User: The target is the anti-sigma factor antagonist from Rubrobacter xylanophilus.

Target sequence: MGILKVREEPGEVVVVGCEPGTALDAANSGELRERAGELLGRSSNLVFDMGGVTFLDSSAIGALVGLMRAARESGGDVRLARVGRDVRTIFELTRLDSVFGIYPSVAEAVRSFTESPGR

Starting minibinder: MIKKIIEKVKEFLEEAPDDNYSDLYQFIKDKLVELLSISSDDDQFYTLLAFFIQFLFELSYFESNGVSSSDFSKLLRKKKNQVESMLSQ

Predicted starting complex, target first:
């Protein structure tokens, strides 16, 4: 059993999240790479719910970027929801806050695909 | 294309004075953005991506903690070696 929780939403959006208090790092981010094909087979429009995520390292960031690029190659995107303060600081540090669409709620991230379909 | 970014980083690191870490930080951030605009799916992309992210974390640590110029010089030497390794592949 992995750390990722997956559910489908209306409009063919798949929401991916983690258990509360998860640090995404080299020890667990491989699951994201391993399951990328499964997730993209369900939908190329993905929302990553960061609400359970307390920390990211370079391995986790690489996995997220890899998933985003694969989604965009399929005509979709990966959009982020509920990015906490500490994780937001990491994204600002790396300028990844300008690369990912970031939304305050999962609902808003899901709706964003209706208003701004994937790239 | 990725090799060109690596070459630019090598050149910048060789010319960087040890009192210009703010300019280095901005340069690396700019190169990360440049890398992310490249359509690529190879291992070199992800190797360089990890290098940039780790370097930015290290530079942010120095900015926050006021690390000595000796420790900064050691970091630069390590990063120059890493860049050379990437170019030889």
């Amino acid at each position: 059993m992995g750390i990722l929780k997956v559910r489908e939403e209306p409009g063919e959006v798949v929401v991916v999240g983690c258990e509360p208090g998860t640090a995404l790092d080299a020890a667990n981010s491989g699951e994201l790479r391993e399951r990328a094909g499964e997730l993209l087979g369900r939908s190329s429009n993905l929302v990553f719910d960061m609400g359970g995520v307390t920390f990211l390292d370079s391995s986790a960031i690489g996995a997220l970027v890899g998933l985003m690029r694969a989604a965009r190659e399929s005509g979709g995107d990966v959009r982020l929801a509920r990015v906490g303060r500490d994780v937001r600081t990491i994204f600002e540090l790396t300028r990844l806050d300008s690369v990912f669409g970031i939304y305050p709620s999962v609902a808003e991230a899901v709706r964003s695909f209706t208003e701004s379909p994937g790239r | 294309m990725i090799k060109k970014i690596i070459e630019k980083v090598k050149e910048f690191l060789e010319e960087a004075p040890d009192d210009n870490y703010s300019d280095l930080y901005q340069f690396i951030k700019d190169k990360l953005v440049e890398l992310l605009s490249i359509s690529s799916d190879d291992d070199q992309f992800y190797t360089l991506l990890a290098f940039f992210i780790q370097f930015l974390f290290e530079l942010s640590y120095f900015e926050s903690n006021g690390v000595s110029s000796s420790d900064f010089s050691k970091l630069l030497r390590k990063k120059k070696n890493q860049v050379e390794s990437m170019l030889s592949q």

Advisor: Every structure and outcome here reflects a computed prediction of the interface, and none is a laboratory measurement.

User: The first step mutates the binder with Leu36Ile in helix 2, Ile38Ser in a loop and Leu49Val in helix 3. The old residues have no reliable contacts, since the starting design cannot be placed confidently. What is the expected affinity change?

Advisor: An increase, making this the best design so far. Ile36 packs against target Val65 and Val99, the Ser38 backbone hydrogen-bonds to target Arg69, and Val49 grazes target Gly62. Ile36 plausibly suits those nonpolar valines, though the mutations share the credit.

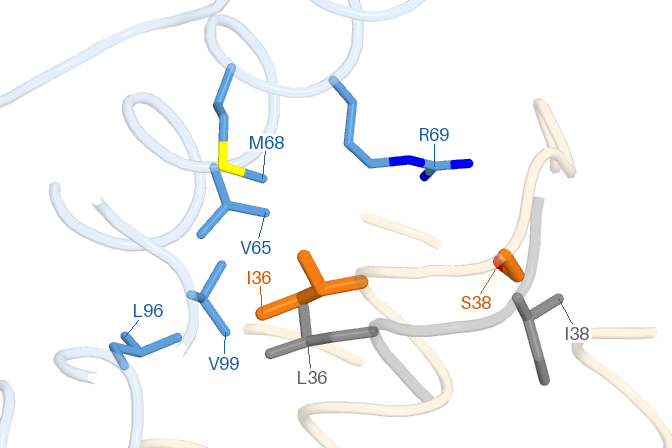
Leu36Ile and Ile38Ser near target Val65, Arg69 and Val99, with old side chains gray, new ones orange and target residues blue. Dashes in these pictures mark polar contacts in a single prediction; some don't hold up in repeat predictions, and the text doesn't count them.

User: Next is Phe45Leu, in helix 3, where the phenylalanine lies against target Val65 and Arg69. Is the predicted binding stronger or weaker than in the best design so far?

Advisor: Much weaker, with no dependable pose, so Phe45 stays. Leucine is also hydrophobic, but probably cannot replace a broad ring lying across valine and the arginine's carbon chain.

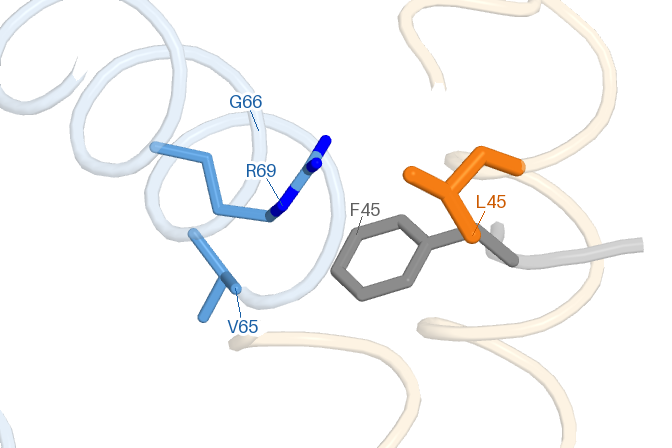
Phe45Leu beside target Val65, Gly66 and Arg69.

User: Gln54, in helix 3, only brushes target Ser58. For predicted binding, is Gln54Asp an upgrade or a downgrade?

Advisor: An upgrade, and it is carried forward. Asp54 hydrogen-bonds to target Ser58. Its short side chain likely holds a good acceptor within reach of the serine.

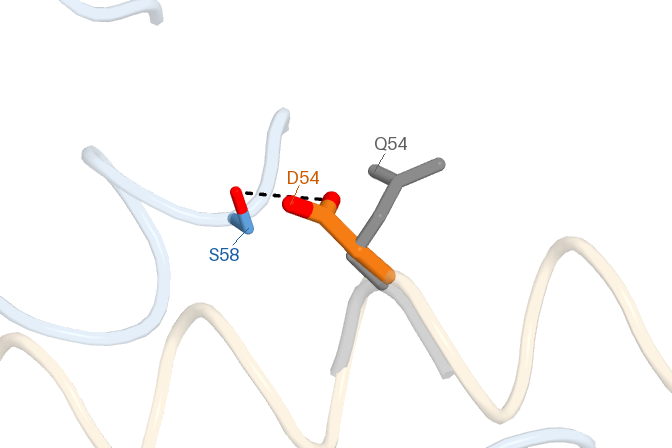
Gln54Asp beside target Ser58.

User: Lys29, in helix 2, packs against target Arg95, bringing like charges close, while Val49 grazes target Gly62. Do Lys29His and Val49Pro improve predicted binding?

Advisor: No, it declines sharply and the pose becomes uncertain, so both are dropped. Proline lacks the amide hydrogen a helix needs and may disrupt helix 3, masking any effect of histidine.

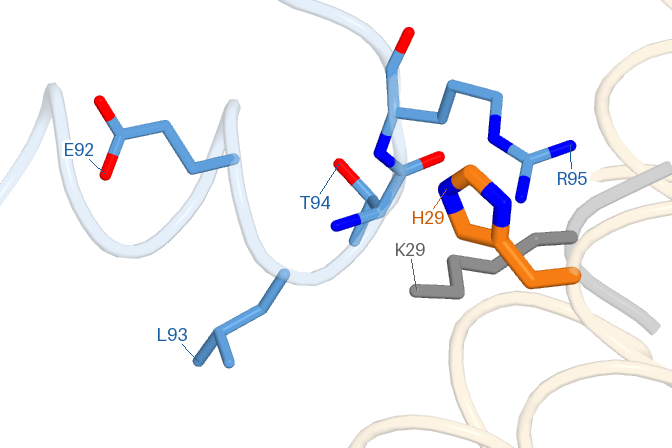
Lys29His near target Thr94 and Arg95, with the variant laid onto the earlier design's pose.

User: Now come Leu32Tyr, Ser40Gln and Ser60Phe. Leu32 lightly touches target Thr94 and Leu96, the backbone of loop residue Ser40 hydrogen-bonds to target Arg69, and Ser60 rests on target Leu93. How is affinity expected to change?

Advisor: It falls steeply, with no reliable placement, and none is kept. Every replacement is larger, so crowding is plausible, but no single culprit can be named.

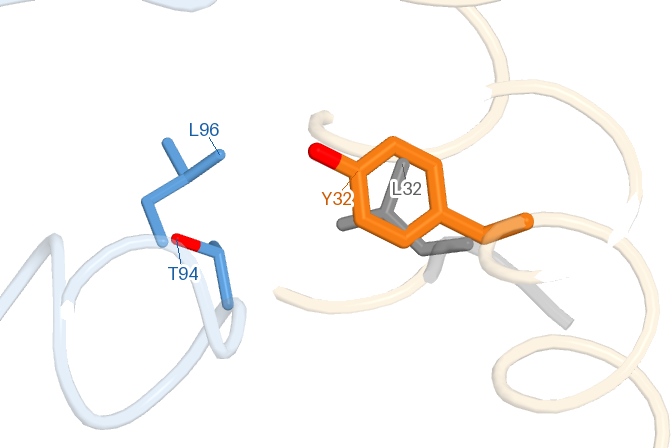
Leu32Tyr near target Thr94 and Leu96.

User: Asp30 forms a salt bridge with target Arg95, Ser39 skims target Arg69, and Phe45 covers target Val65 and Arg69. Do Asp30Gln, Ser39Gln and Phe45Tyr give a stronger or weaker predicted binder?

Advisor: A far weaker one that cannot be placed with confidence, so it is set aside. Glutamine lacks Asp30's charge, and tyrosine brings a hydroxyl to a partly nonpolar patch. Either might matter, as might the loop mutation.

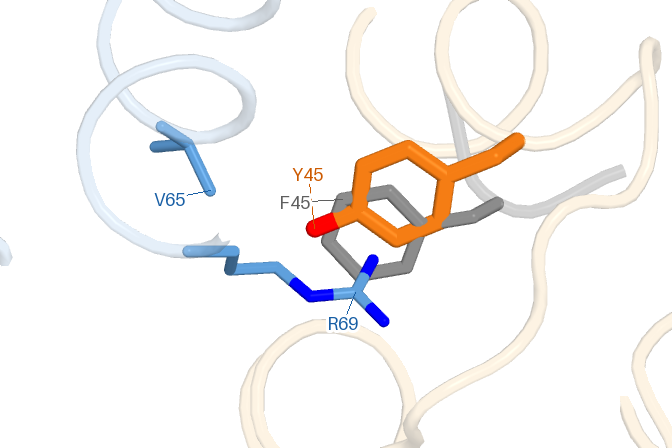
Phe45Tyr beside target Val65 and Arg69.

User: Gln26 hydrogen-bonds to target Arg95, Leu32 brushes target Thr94 and Leu96, and Phe57 packs against target Ile90 and Thr94. Are Gln26His, Leu32Phe and Phe57Pro a predicted upgrade or downgrade?

Advisor: A large downgrade, with no trustworthy pose, and they are discarded. Proline is the natural suspect, since it removes a packing ring and may kink helix 3, though it is not tested alone.

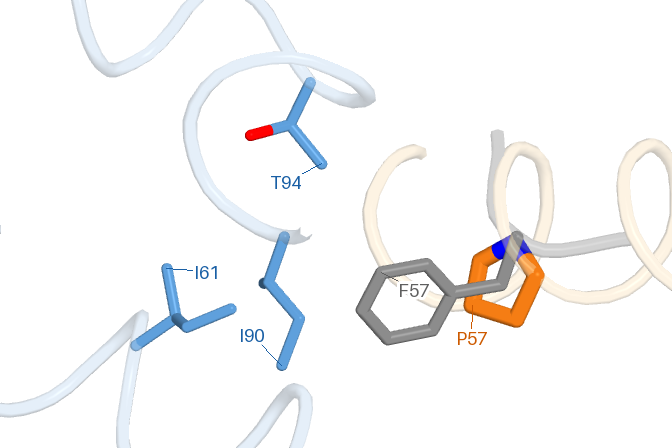
Phe57Pro near target Ile61, Ile90 and Thr94, with the variant laid onto the earlier design's pose.

User: The Ser40 backbone bonds to target Arg69, and Leu56, in helix 3, leans on target Thr94. Do Ser40Ala and Leu56Gln improve modelled binding?

Advisor: No, it declines, and neither is kept. Gln56 still meets target Thr94, but Ala40 only grazes Arg69. Binder Val49 settles onto target Gly62, while binder Tyr25 and Ser60 lose their hold on target Leu93. Serine may help shape the loop, and glutamine may be too polar for its spot.

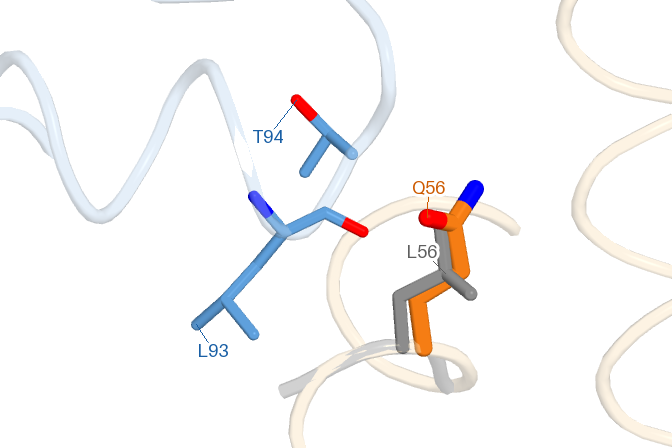
Leu56Gln near target Leu93 and Thr94.

User: Val33, in helix 2, packs against target Arg95, and Phe57 against target Ile90 and Thr94. What affinity change is expected from Val33Met with Phe57Leu?

Advisor: An increase, giving a new best design so far. Each keeps its old partners, while Met33 adds target Val99 and Leu57 adds target Leu93. Binder Val49, Ala50 and Ile53 gain packing on target Gly62, Ser58 and Leu96, respectively, although binder Gln26 loses its bond to Arg95. Longer methionine and slimmer leucine may together let the helices seat more closely.

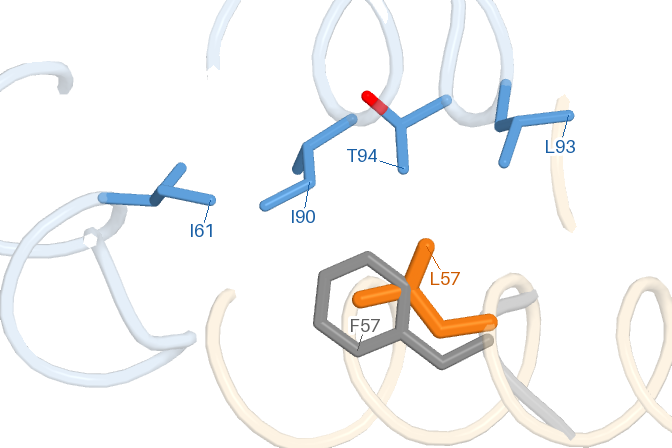
Phe57Leu among target Ile61, Ile90, Leu93 and Thr94.

User: Next are Leu35Ile, Ile36Pro and Leu56Glu. Leu35 skims target Arg69, Ile36 packs against target Val65 and Val99 with its backbone bonded to Arg69, and Leu56 meets target Thr94. Is predicted binding stronger or weaker?

Advisor: Much weaker, with no credible pose, so all are dropped. Proline could distort the end of helix 2, and glutamate puts a charge where a nonpolar side chain packs. Their effects cannot be separated.

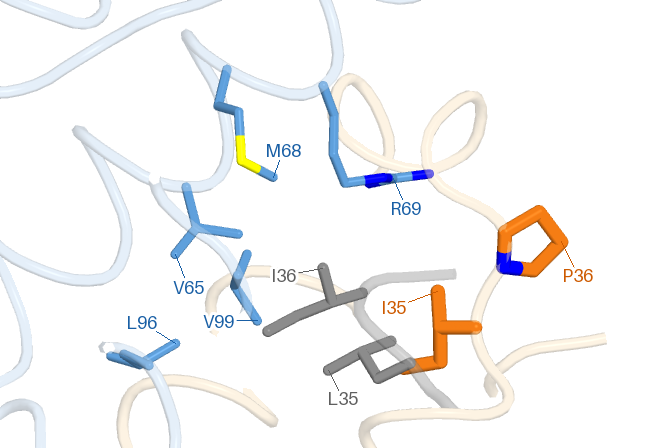
Ile36Pro and Leu35Ile near target Val65, Arg69 and Val99, with the variant laid onto the earlier design's pose.

User: Phe45 covers target Val65 and Arg69, Asp54 bonds to target Ser58, and Leu57 contacts target Ile90, Leu93 and Thr94. Are Phe45Trp, Asp54Glu and Leu57Phe a predicted upgrade or downgrade?

Advisor: A downgrade, so the set is not adopted. Trp45 adds target Gly66, Glu54 keeps the hydrogen bond, and binder Asp43 gains a salt bridge with target Arg33. However, Phe57 retains only Ile90, and binder Ile36, Val49 and Ile53 lose target Val99, Gly62 and Leu96, respectively. Extra bulk at 54 or 57 may hold helix 3 away.

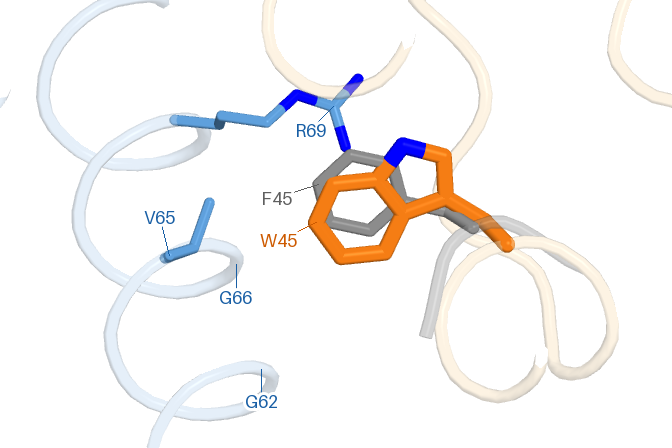
Phe45Trp near target Gly62, Val65, Gly66 and Arg69.

User: What about Ile36Gln alone, replacing the residue that packs against target Val65 and Val99 and bonds to Arg69 through its backbone? Does predicted binding improve?

Advisor: No, it drops sharply and the pose is no longer reliable, so Ile36 stays. A polar amide probably suits those valines poorly, since they offer its side chain no hydrogen-bond partner.

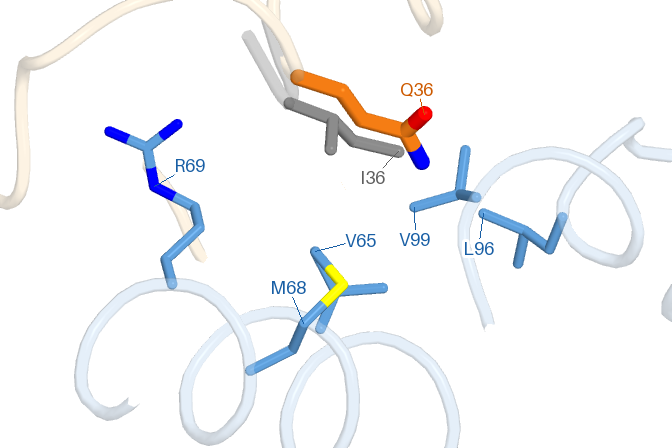
Ile36Gln near target Val65, Met68, Arg69, Leu96 and Val99.

User: Leu35 brushes target Arg69, and Ala50, in helix 3, sits against target Ser58. How is affinity expected to change with Leu35Tyr and Ala50Asn?

Advisor: It decreases, and both are dropped. Tyr35 still only brushes Arg69, and Asn50 loosely touches target Ser58, Ser59 and Gly62. Binder Phe45 gains target Gly66, but binder Ile36, Val49 and Ile53 lose target Val99, Gly62 and Thr94, respectively. Asparagine may be too large for this close approach.

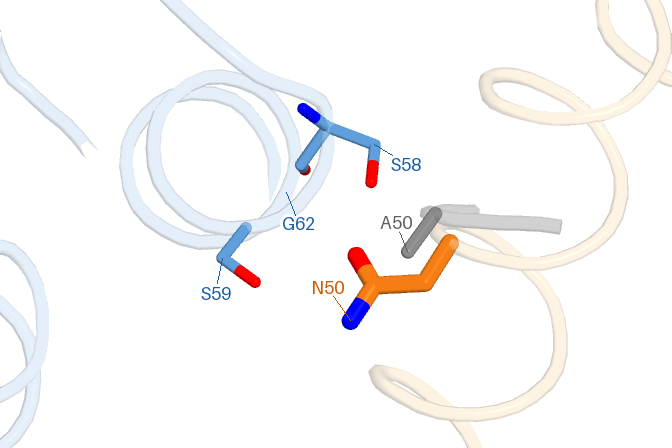
Ala50Asn near target Ser58, Ser59 and Gly62.

User: Phe45Leu returns, now in the design carrying Met33, Asp54 and Leu57, with the ring still on target Val65 and Arg69. Is the predicted binder stronger or weaker?

Advisor: Weaker, so Phe45 remains, though a pose survives this time. Leu45 merely grazes Arg69, and binder Val49 picks up Val65. Binder Asp30 loses its salt bridge with target Arg95, and binder Ile53 loses target Thr94. The improved surroundings may cushion the loss of the ring.

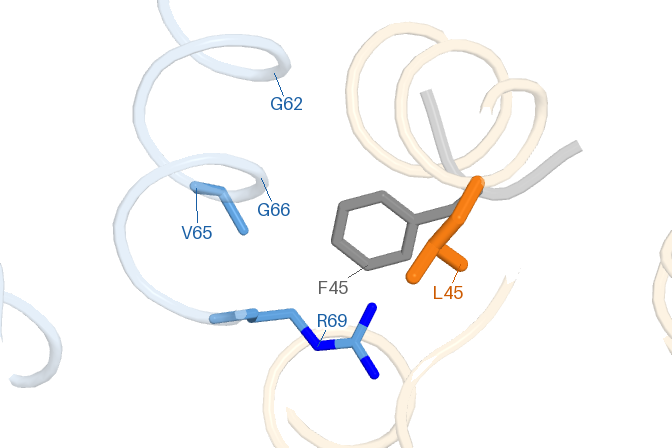
Phe45Leu near target Gly62, Val65, Gly66 and Arg69.

User: The Ser38 backbone bonds to target Arg69, which Phe45 also touches, along with target Val65. Are Ser38Tyr and Phe45Thr a predicted upgrade or downgrade?

Advisor: A large downgrade, and neither is retained. Tyr38 preserves the backbone bond, but Thr45 hardly reaches Arg69, and binder Val49 again takes up Val65. Threonine probably leaves the ring's patch underfilled, though tyrosine could contribute too.

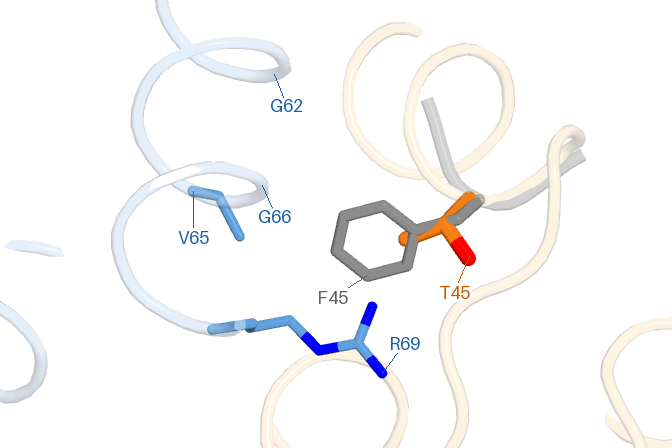
Phe45Thr near target Gly62, Val65, Gly66 and Arg69.

User: Lys29 still lies against the like-charged target Arg95, and Phe45 against target Val65 and Arg69. Do Lys29Leu and Phe45Trp improve predicted binding?

Advisor: Yes, and this becomes the best design so far. Leu29 packs against Arg95 without the repulsion, Trp45 extends over target Gly66, and binder Asp43 pairs with target Arg33. This apparently outweighs losing the binder's Asp30 salt bridge and its Ile36 and Val49 packing on target Val99 and Gly62. Tryptophan also appears in an earlier, less favored variant, so it cannot take the credit alone.

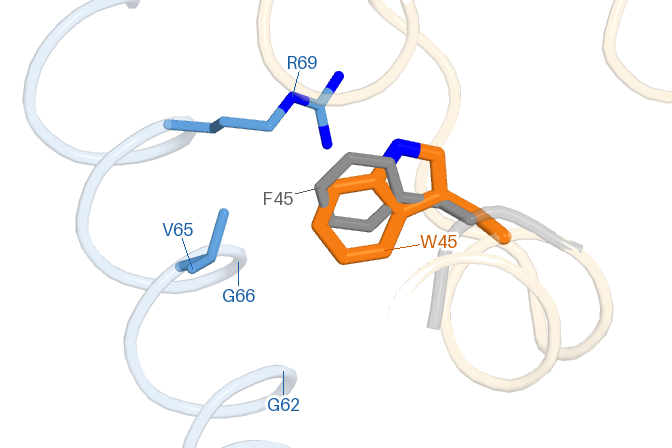
Phe45Trp beside target Gly62, Val65, Gly66 and Arg69.

User: Leu35 skims target Arg69, while Tyr46, in helix 3, packs against target Arg33, Gly62 and Gly66. What affinity change is expected from Leu35Phe with Tyr46Trp?

Advisor: A large decrease, so both are discarded. Phe35 makes no lasting contact, while Trp46 adds target Ala63. Binder Asp43 loses its salt bridge, and binder Ile53 loses target Leu96. The larger ring may shift helix 3, but the contacts do not fully explain so large a drop.

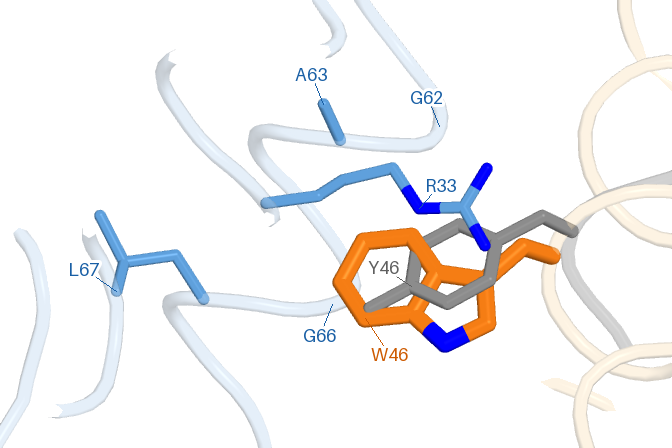
Tyr46Trp near target Arg33, Gly62, Ala63 and Gly66.

User: Tyr21, in helix 2, has no consistent target contact, and Leu56 leans on target Thr94. Do Tyr21Arg and Leu56Ile make a stronger or weaker predicted binder?

Advisor: Neither; it is about equivalent, and the best design so far stands. Arg21 also lacks steady contact, and Ile56 keeps Thr94. Binder Leu29 gains Thr94 while binder Ile53 loses target Leu96, which looks like an even trade.

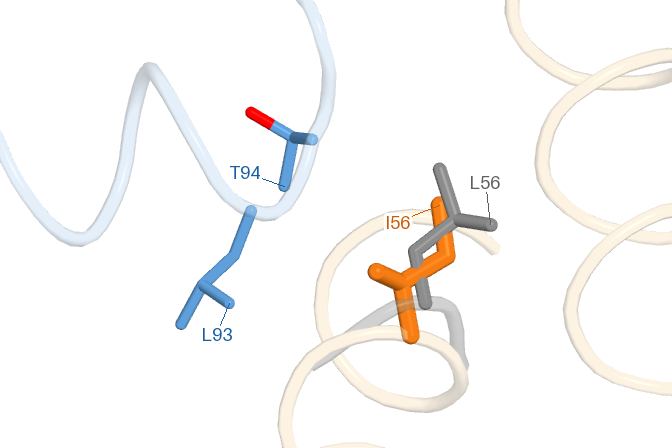
Leu56Ile near target Leu93 and Thr94.

User: Which design is best overall, and what does this target want?

Advisor: The best carries Lys29Leu, Val33Met, Leu36Ile, Ile38Ser, Phe45Trp, Leu49Val, Gln54Asp and Phe57Leu. Its predicted binding is far better than at the start, with a confidently modelled interface.

Final sequence: MIKKIIEKVKEFLEEAPDDNYSDLYQFILDKLMELISSSSDDDQWYTLVAFFIDFLLELSYFESNGVSSSDFSKLLRKKKNQVESMLSQ

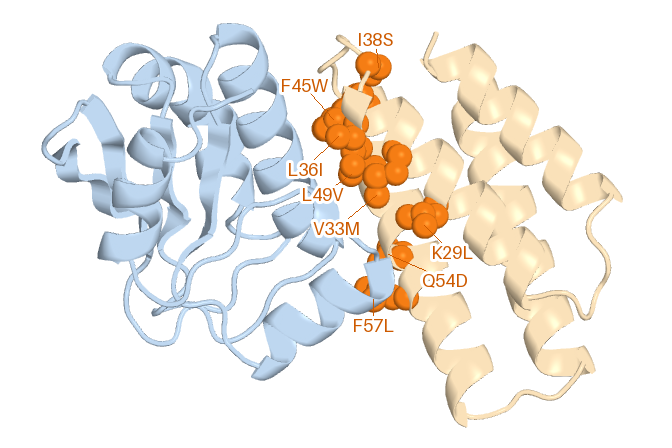
The whole final complex, with the target pale blue, the binder pale orange and side chains that differ from the start as orange spheres.

The predictions favor nonpolar packing from binder helices 2 and 3. The clearest preferences are isoleucine over glutamine at 36, against target Val65, and phenylalanine or tryptophan at 45, over Val65 and Arg69. Binder Tyr46 covers target Gly62 and Gly66, and small Ala50 fits against target Ser58. Aliphatic side chains at binder 53, 56 and 57 meet target Ile61, Ile90, Leu93, Thr94 and Leu96, while binder Leu29 and Met33 lie along target Arg95.

Polar contacts complete the interface. Binder Asp54 bonds to target Ser58, binder Asp43 to target Arg33, binder Tyr25 to the target Leu93 backbone, and the binder backbone at 36, 38 and 40 to target Arg69.

The predictions disfavor a smaller side chain at 45 or a polar one at 36. On weaker evidence from combined mutations, they also argue against prolines in these helices, positive charge beside target Arg95, polar residues at 56, and extra bulk at 46, 50 or 57.